The target is the toxin ParE1/3/4.

Target sequence: MTRLTVSAEAQVDLDGIAEYIARDNLAAAEQFVDKLAGMFDRLCEGPGIGSPRDDLMPGLRGRAFGSYIIYYLARHEVLEIVRVIHGARDQAKIFGALPNPSD

Starting minibinder sequence: QEDREERLERLAEYFKRFEELLEQYQEALENGEDSRDAVIIYLELRIYRVIMKFFLRELEEEEEEEEEEEEEEE

The two are predicted to dock like this:
């Protein structure tokens, strides 16, 4: 059974997204939560539904989720959510500014 | 433009949803601390807490504005 982990950075990403949406529409923020939970389940069941993004980080995959992209690593029965980032942001700059945790 | 009563009713709905998630979380923990369900529900709780804090802050700001209007009336 695939285990799910969510990085500290991804948790902060999600907090900010939730606050942004809730300022405009609380019902939309509720729907975001429900849809996100469903997407994480789907990623655990089939990590291949996202696209490879080795250009950003070795082994990284990305899956579109509304206006955001869920970035994750799929390893030995573990799915790790690395970041959740708005698609209009400069993805390469964001990943280039973050040190590789294995260093 | 919502009145105070409608906002309080929506707040009560968010508390109800939060309590439902807490019950689901406790059940998920019985099946494993690192279970997929427990991790997902924890994230839902985290996000719902953000939503509730934002809503409460908005209500407090509205009360402060009412107090300022009463002081300016004189």
């Amino acid at each position: 059974m695939t285990r799910l982990t969510v990085s500290a950075e991804a948790q902060v990403d999600l907090d900010g997204i939730a606050e942004y949406i809730a300022r405009d529409n609380l019902a939309a923020a509720e729907q975001f939560v429900d849809k996100l939970a469903g997407m994480f389940d789907r990623l655990c069941e089939g990590p291949g539904i996202g696209s490879p993004r080795d250009d950003l980080m070795p082994g990284l995959r990305g899956r579109a989720f509304g206006s955001y992209i869920i970035y994750y690593l799929a390893r030995h029965e573990v799915l790790e959510i690395v970041r959740v980032i708005h698609g209009a942001r400069d993805q390469a700059k964001i990943f280039g500014a973050l040190p590789n945790p294995s260093d | 433009q919502e009145d105070r009563e409608e906002r309080l009713e929506r707040l009560a709905e968010y508390f109800k949803r939060f309590e439902e998630l807490l019950e689901q979380y406790q059940e998920a923990l019985e099946n494993g601390e690192d279970s997929r369900d427990a991790v997902i529900i924890y994230l839902e709780l985290r996000i719902y807490r953000v939503i509730m804090k934002f809503f409460l802050r908005e209500l407090e700001e509205e009360e402060e504005e009412e107090e300022e209007e009463e002081e300016e009336e004189e």

All structures and binding effects described here are computed, not measured.

Is the D34W/E44W mutant of the binder predicted to lose affinity for the target? Yes, by a large margin. In the starting design, loop residue Asp34 touches the target's Arg3, while Glu44, in the second helix, rests against the target's Val33 and Ala37. With tryptophan at both positions, the binder cannot be placed reliably. The bulky rings may not fit, but neither can be blamed alone. The starting design remains the template, the best design so far.

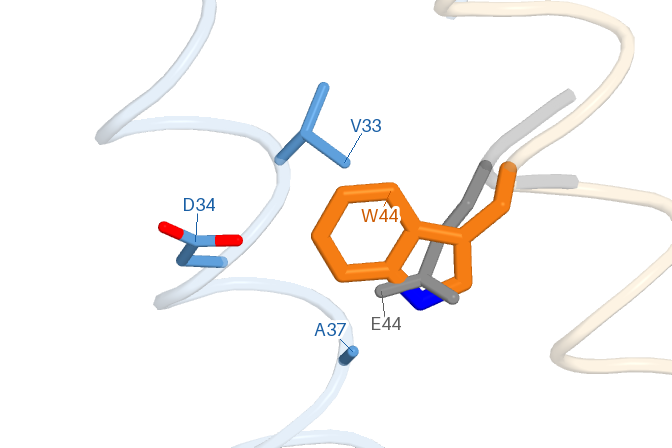
E44W near the target's Val33, Asp34 and Ala37, with the old side chain gray, the new one orange and target residues blue. Each close-up shows one of several predicted models, with close polar atoms joined by dashes; the discussion ignores those that don't recur across predictions.

Is Y14F/F54V expected to weaken the interaction? No, the predicted interaction tightens. In the binder's first helix, Phe14 keeps the tyrosine's contact with the target's Glu30 but not with Leu26. In the second, Val54 meets the target's Ala22 and Arg23, as the phenylalanine did, and adds Glu19. The binder's Ile47 also reaches the target's Leu14, although Tyr48 gives up its hydrogen bond to the target's Glu30. A compact valine may let the helix settle better, but the credit is shared. This mutant becomes the template.

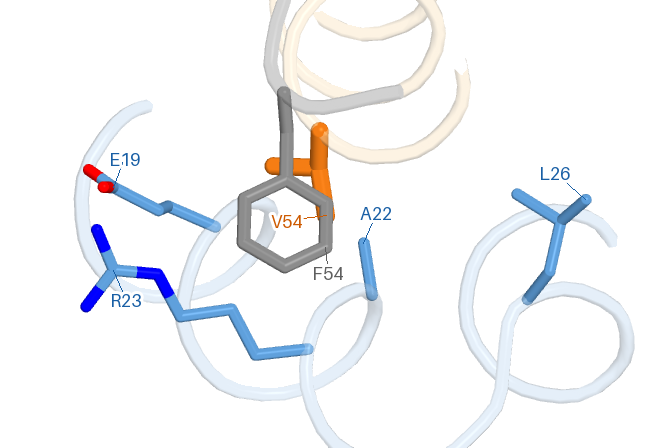
F54V beside the target's Glu19, Ala22, Arg23 and Leu26.

Would the E33D/E58L mutant outcompete the template? No, it is predicted to lose. Binder loop position 33 has no lasting target contact with either acid, and position 58 only grazes the target's Ala22 and Arg23 before and after. These contacts explain little, though the binder's Arg36 does lose its hydrogen bond to the backbone of the target's Thr2. The template stays.

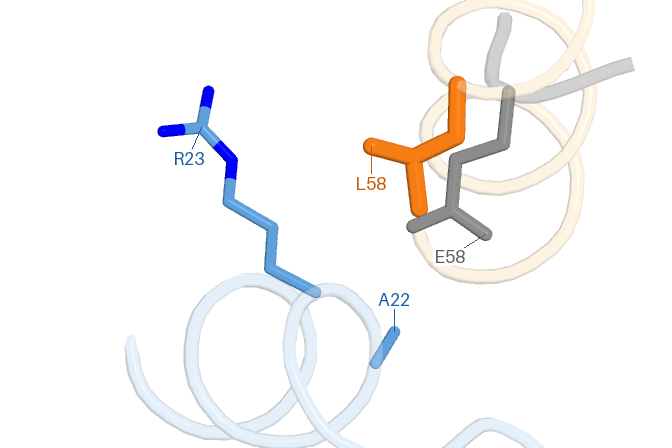
E58L with the target's Ala22 and Arg23.

Would swapping the template for R10I/E62K improve our hit? No, it is computed to be a lateral change, and the template is kept. Arg10, in the binder's first helix, forms a salt bridge with the target's Glu30 that isoleucine cannot make. Binder position 62 stays clear of the target with either charge. The salt bridge appears dispensable, perhaps because the binder's Arg17 pairs with the same glutamate.

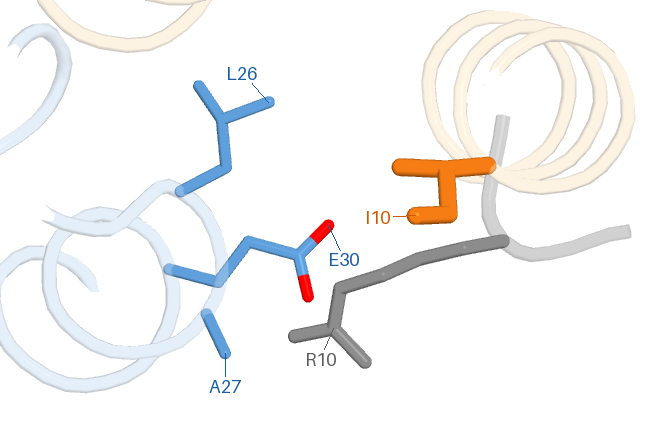
R10I near the target's Leu26, Ala27 and Glu30.

Which bin does R46Y/V50I belong in: stronger binder, weaker binder or no change? A much weaker binder, by prediction. The binder's Arg46 hydrogen-bonds to the target's Gln11 and forms a salt bridge with Asp15, whereas the uncharged tyrosine merely lies against Asp15. One helical turn along, Ile50 keeps the valine's contacts with the target's Asp15 and Glu19 but loses Ala18. The lost polar pairing is a likely cost, and the larger isoleucine may add to it. Neither mutation is retained.

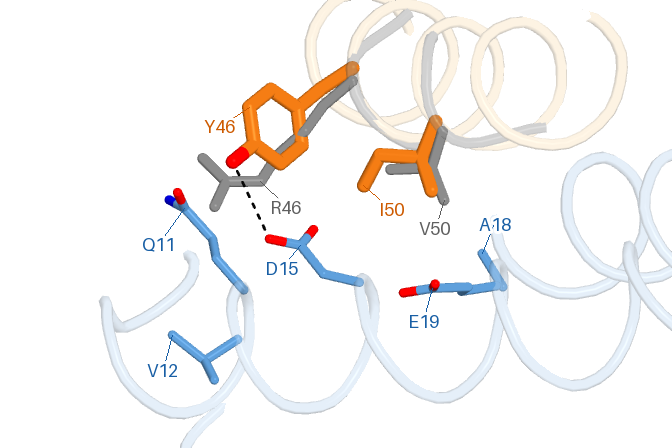
R46Y and V50I facing the target's Gln11, Val12, Asp15, Ala18 and Glu19.

Does the V39Q/I51L mutant lose modelled affinity? No, affinity is about the same. The binder's Val39 sits against Leu4 in a target strand, which the polar glutamine only brushes. Leu51 keeps the isoleucine's contacts with the target's Leu26 and Ala29 and trades Ala22 for Ala18 and Glu30. This largely nonpolar patch seems to accept either isomer. With nothing gained, the template stands.

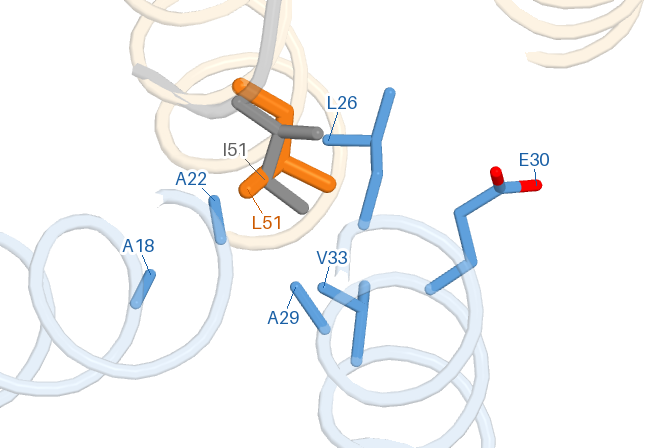
I51L among the target's Ala18, Ala22, Leu26, Ala29, Glu30 and Val33.

Does E44Q/V50L weaken the computed interaction? Yes, it does. Gln44 preserves the binder's contacts with the target's Val33 and Ala37 and removes a negative charge close to the target's Asp34, which ought to be helpful. Leu50, however, loses the valine's contacts with the target's Ala18 and Glu19, and the binder's Arg46 lets go of the target's Gln11. The longer side chain at position 50 is therefore the likelier culprit. The template is unchanged.

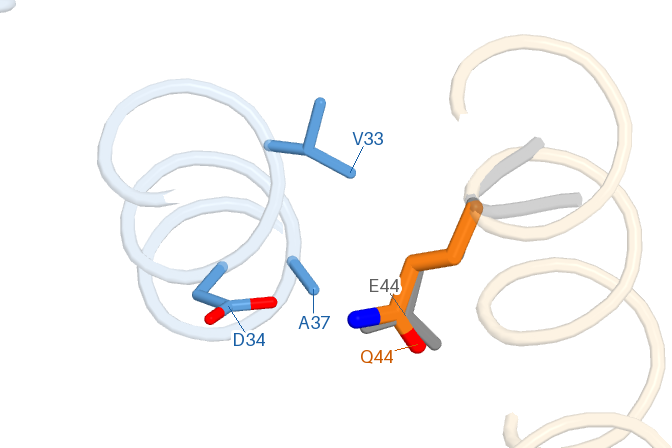
E44Q beside the target's Val33, Asp34 and Ala37.

Would E44R/V50M outcompete the template for the target? No, the prediction is that it would lose. The binder's Arg44 replaces repulsion from the target's Asp34 with a salt bridge and still touches Val33 and Ala37. Met50, like the isoleucine and leucine before it, loses contact with the target's Ala18. Every enlargement of Val50 has come in a weaker mutant, which suggests that space is tight there, although none was made alone. The template stays.

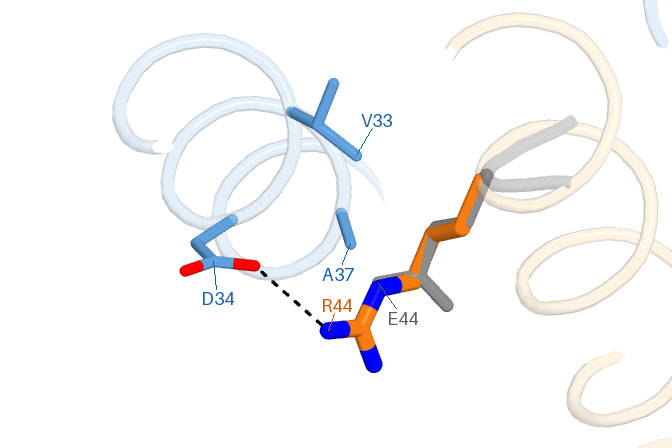
E44R with the target's Val33, Asp34 and Ala37.

Would replacing the template with R36Q/V54K improve our hit? No, it is a large predicted setback. Early in the binder's second helix, Arg36 forms salt bridges with the target's Asp41 and Glu45 and a hydrogen bond to the Thr2 backbone. Neutral glutamine manages only a hydrogen bond to Asp41 and contact with Cys44. Lys54 loses the valine's contact with the target's Ala22 and brings a positive charge near Arg23. Either change could be costly, and both are dropped.

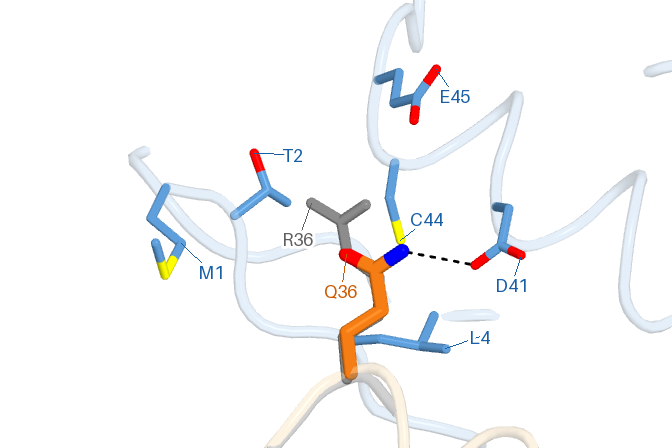
R36Q near the target's Met1, Thr2, Leu4, Asp41, Cys44 and Glu45.

Does D34N/I51L sort as a stronger binder, a weaker binder or no change? No change is predicted. In the template, the binder's Asp34 forms a salt bridge with the target's Arg3, which neutral asparagine scarcely reaches. Leu51 keeps the target's Ala29 and exchanges Ala22 and Leu26 for Ala18 and Glu30. The loop's salt bridge appears to contribute little, and leucine again seems tolerated. The template is kept.

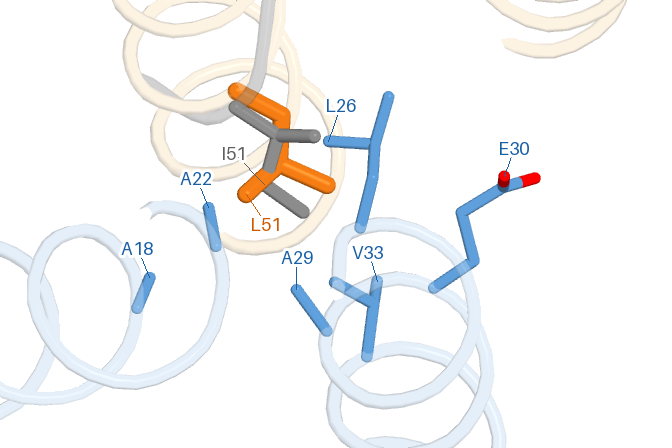
I51L and the target's Ala18, Ala22, Leu26, Ala29, Glu30 and Val33.

Is the L43T/Y48M mutant expected to lose affinity? No, its predicted affinity is preserved. The binder's Leu43 nestles against the target's Val6, Gln11 and Phe40, while the shorter threonine makes only glancing contacts in this area. Met48 covers the target's Val33 as the tyrosine did, so a ring seems unnecessary for that job. The contacts do not explain why shrinking Leu43 is tolerated. The template carries on.

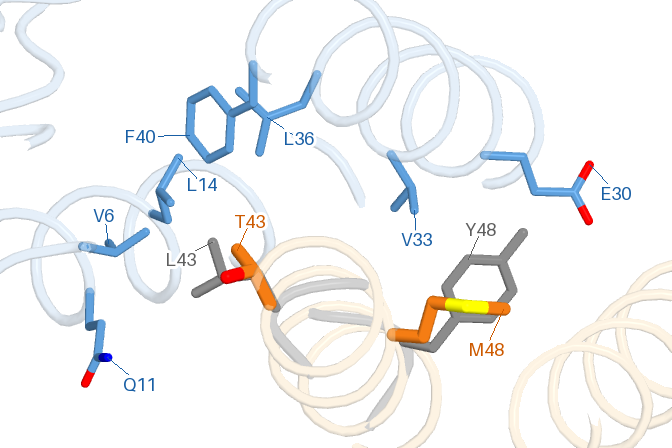
L43T and Y48M with the target's Val6, Gln11, Leu14, Glu30, Val33, Leu36 and Phe40.

Does R10I/E58L weaken the modelled interaction? No, it is essentially unaffected, and the template stays. The binder's Ile10 again gives up the salt bridge to the target's Glu30, now just skimming Leu26. Leu58 remains on the fringe, near the target's Arg23. Since E58L causes no evident harm here, the earlier loss with E33D/E58L may owe more to the loop mutation.

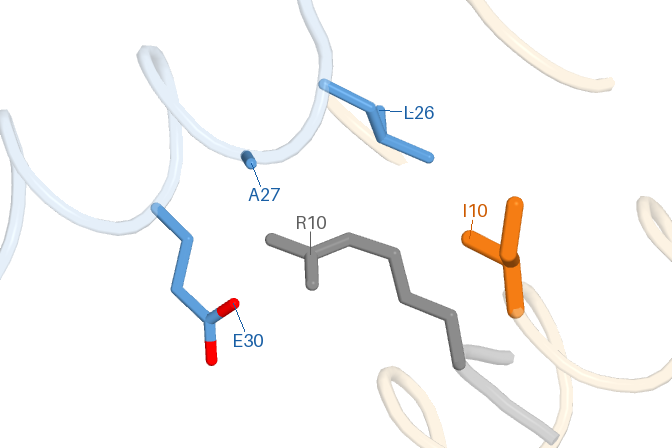
R10I beside the target's Leu26, Ala27 and Glu30.

Would the R17A/R46L mutant outcompete the template? No, it is predicted to lose heavily. Ala17 removes the binder's salt bridge from that position to the target's Glu30. Leu46 lies against the target's Leu14, Asp15 and Ala18, but cannot reproduce the arginine's polar bonds to Gln11 and Asp15. The binder also shifts on the target. Both replacements of Arg46 have accompanied large losses, suggesting that nonpolar contact is a poor substitute, though losing Arg17 may matter too. Neither mutation is kept.

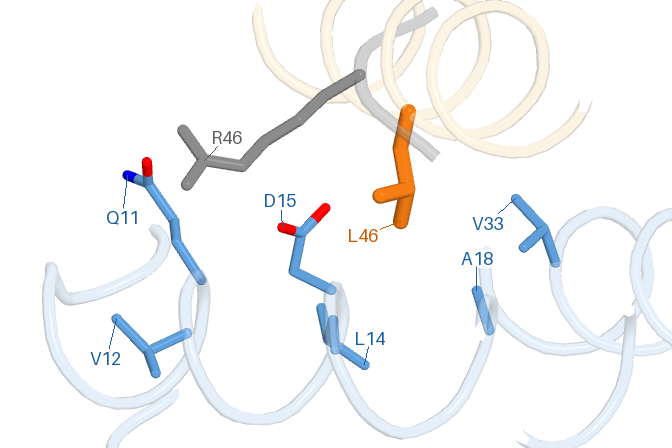
R46L among the target's Gln11, Val12, Leu14, Asp15, Ala18 and Val33.

Would swapping the template for E44Q/I47L improve our hit? Yes, it is a predicted improvement. The binder's Gln44 donates a hydrogen bond to the target's Asp34, where glutamate presented a like charge, and Tyr48 now hydrogen-bonds to that aspartate too. Leu47 keeps the isoleucine's nonpolar contacts with the target's Leu14 and Val33 and exchanges Ala18 for Asp15. Relieved repulsion and a better fit may both contribute; E44Q did not bring a gain when paired with V50L. This mutant becomes the template.

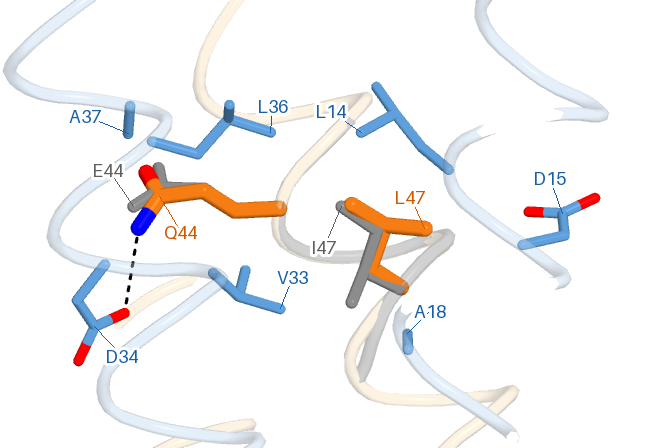
E44Q and I47L facing the target's Leu14, Asp15, Ala18, Val33, Asp34, Leu36 and Ala37.

Where does S35P/I51L fall: stronger binder, weaker binder or no change? It is computed to be weaker. Binder loop position 35 has no persistent target contact as serine or proline, but neighboring Arg36 loses its hydrogen bond to the target's Thr2 backbone. Leu51 again trades the target's Ala22 for Ala18 and Glu30. Because I51L was tolerated in the previous template, a loop constrained by proline is the more plausible cause. The template stands.

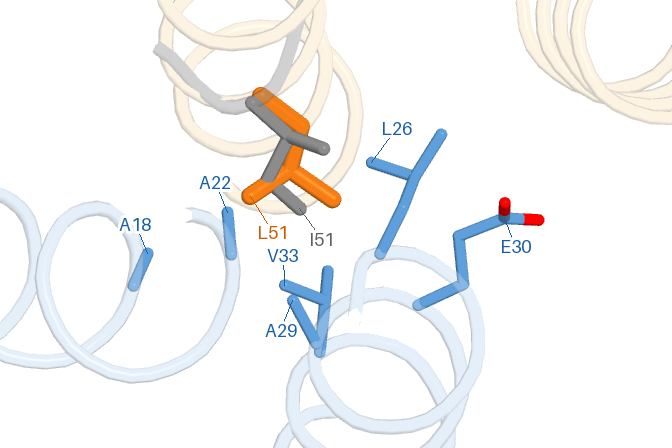
I51L near the target's Ala18, Ala22, Leu26, Ala29, Glu30 and Val33.

Is the R17Y/F55K mutant predicted to lose affinity? Yes, affinity is lost. The binder's Tyr17 makes no lasting target contact, forfeiting the arginine's salt bridge to the target's Glu30. Lys55 still touches the target's Leu26, but a charged, flexible side chain probably covers it less well than phenylalanine. The binder's Gln44 also loses its hydrogen bond to the target's Asp34. The mutations cannot be judged separately, and the template is retained.

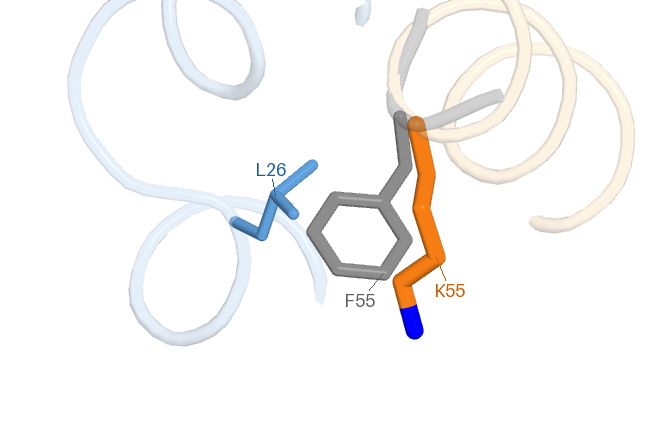
F55K beside the target's Leu26.

The best design overall carries Y14F, E44Q, I47L and F54V. It has a confidently modelled interface and is predicted to bind far better than the starting design.

Final minibinder sequence: QEDREERLERLAEFFKRFEELLEQYQEALENGEDSRDAVIIYLQLRLYRVIMKVFLRELEEEEEEEEEEEEEEE

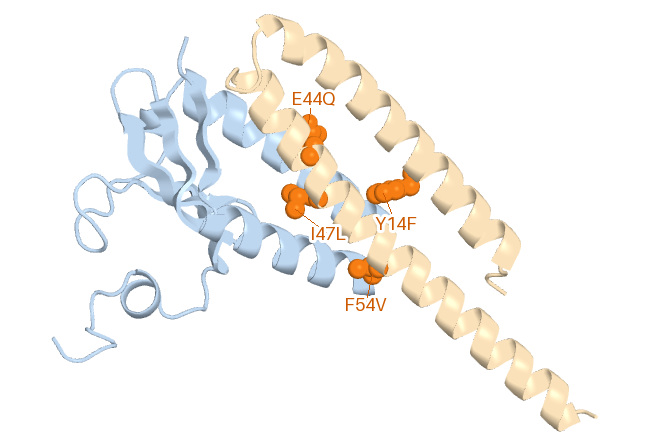
The whole final complex, with the target pale blue, the binder pale orange and side chains that differ from the start shown as orange spheres.

What does this target want from a binder? The predictions favor a largely nonpolar face on the second helix, flanked by arginines that meet the target's acids, although every inference rests on paired mutations. The binder's Arg36 pairs with the target's Asp41 and Glu45, Arg46 with Gln11 and Asp15, and Arg17, from the first helix, with Glu30. Aliphatic side chains at binder positions 40, 47 and 51 cover the target's nonpolar surface, including Phe40, Leu14, Val33 and Ala29, while Phe14 and Phe55 meet its Leu26. Compact valines are favored at binder positions 50 and 54. Neutral Gln44, combined with Leu47, suits the area around the target's Asp34. Binder positions 10, 39, 43, 48, 58 and 62 appear more forgiving.

The predictions argue against replacing Arg17, Arg36 or Arg46, enlarging Val50, placing lysine at 54 or 55, and introducing tryptophans at 34 and 44 together. They also suggest caution at loop positions 33 and 35, where changes coincide with weaker predicted binding despite the lack of steady target contact.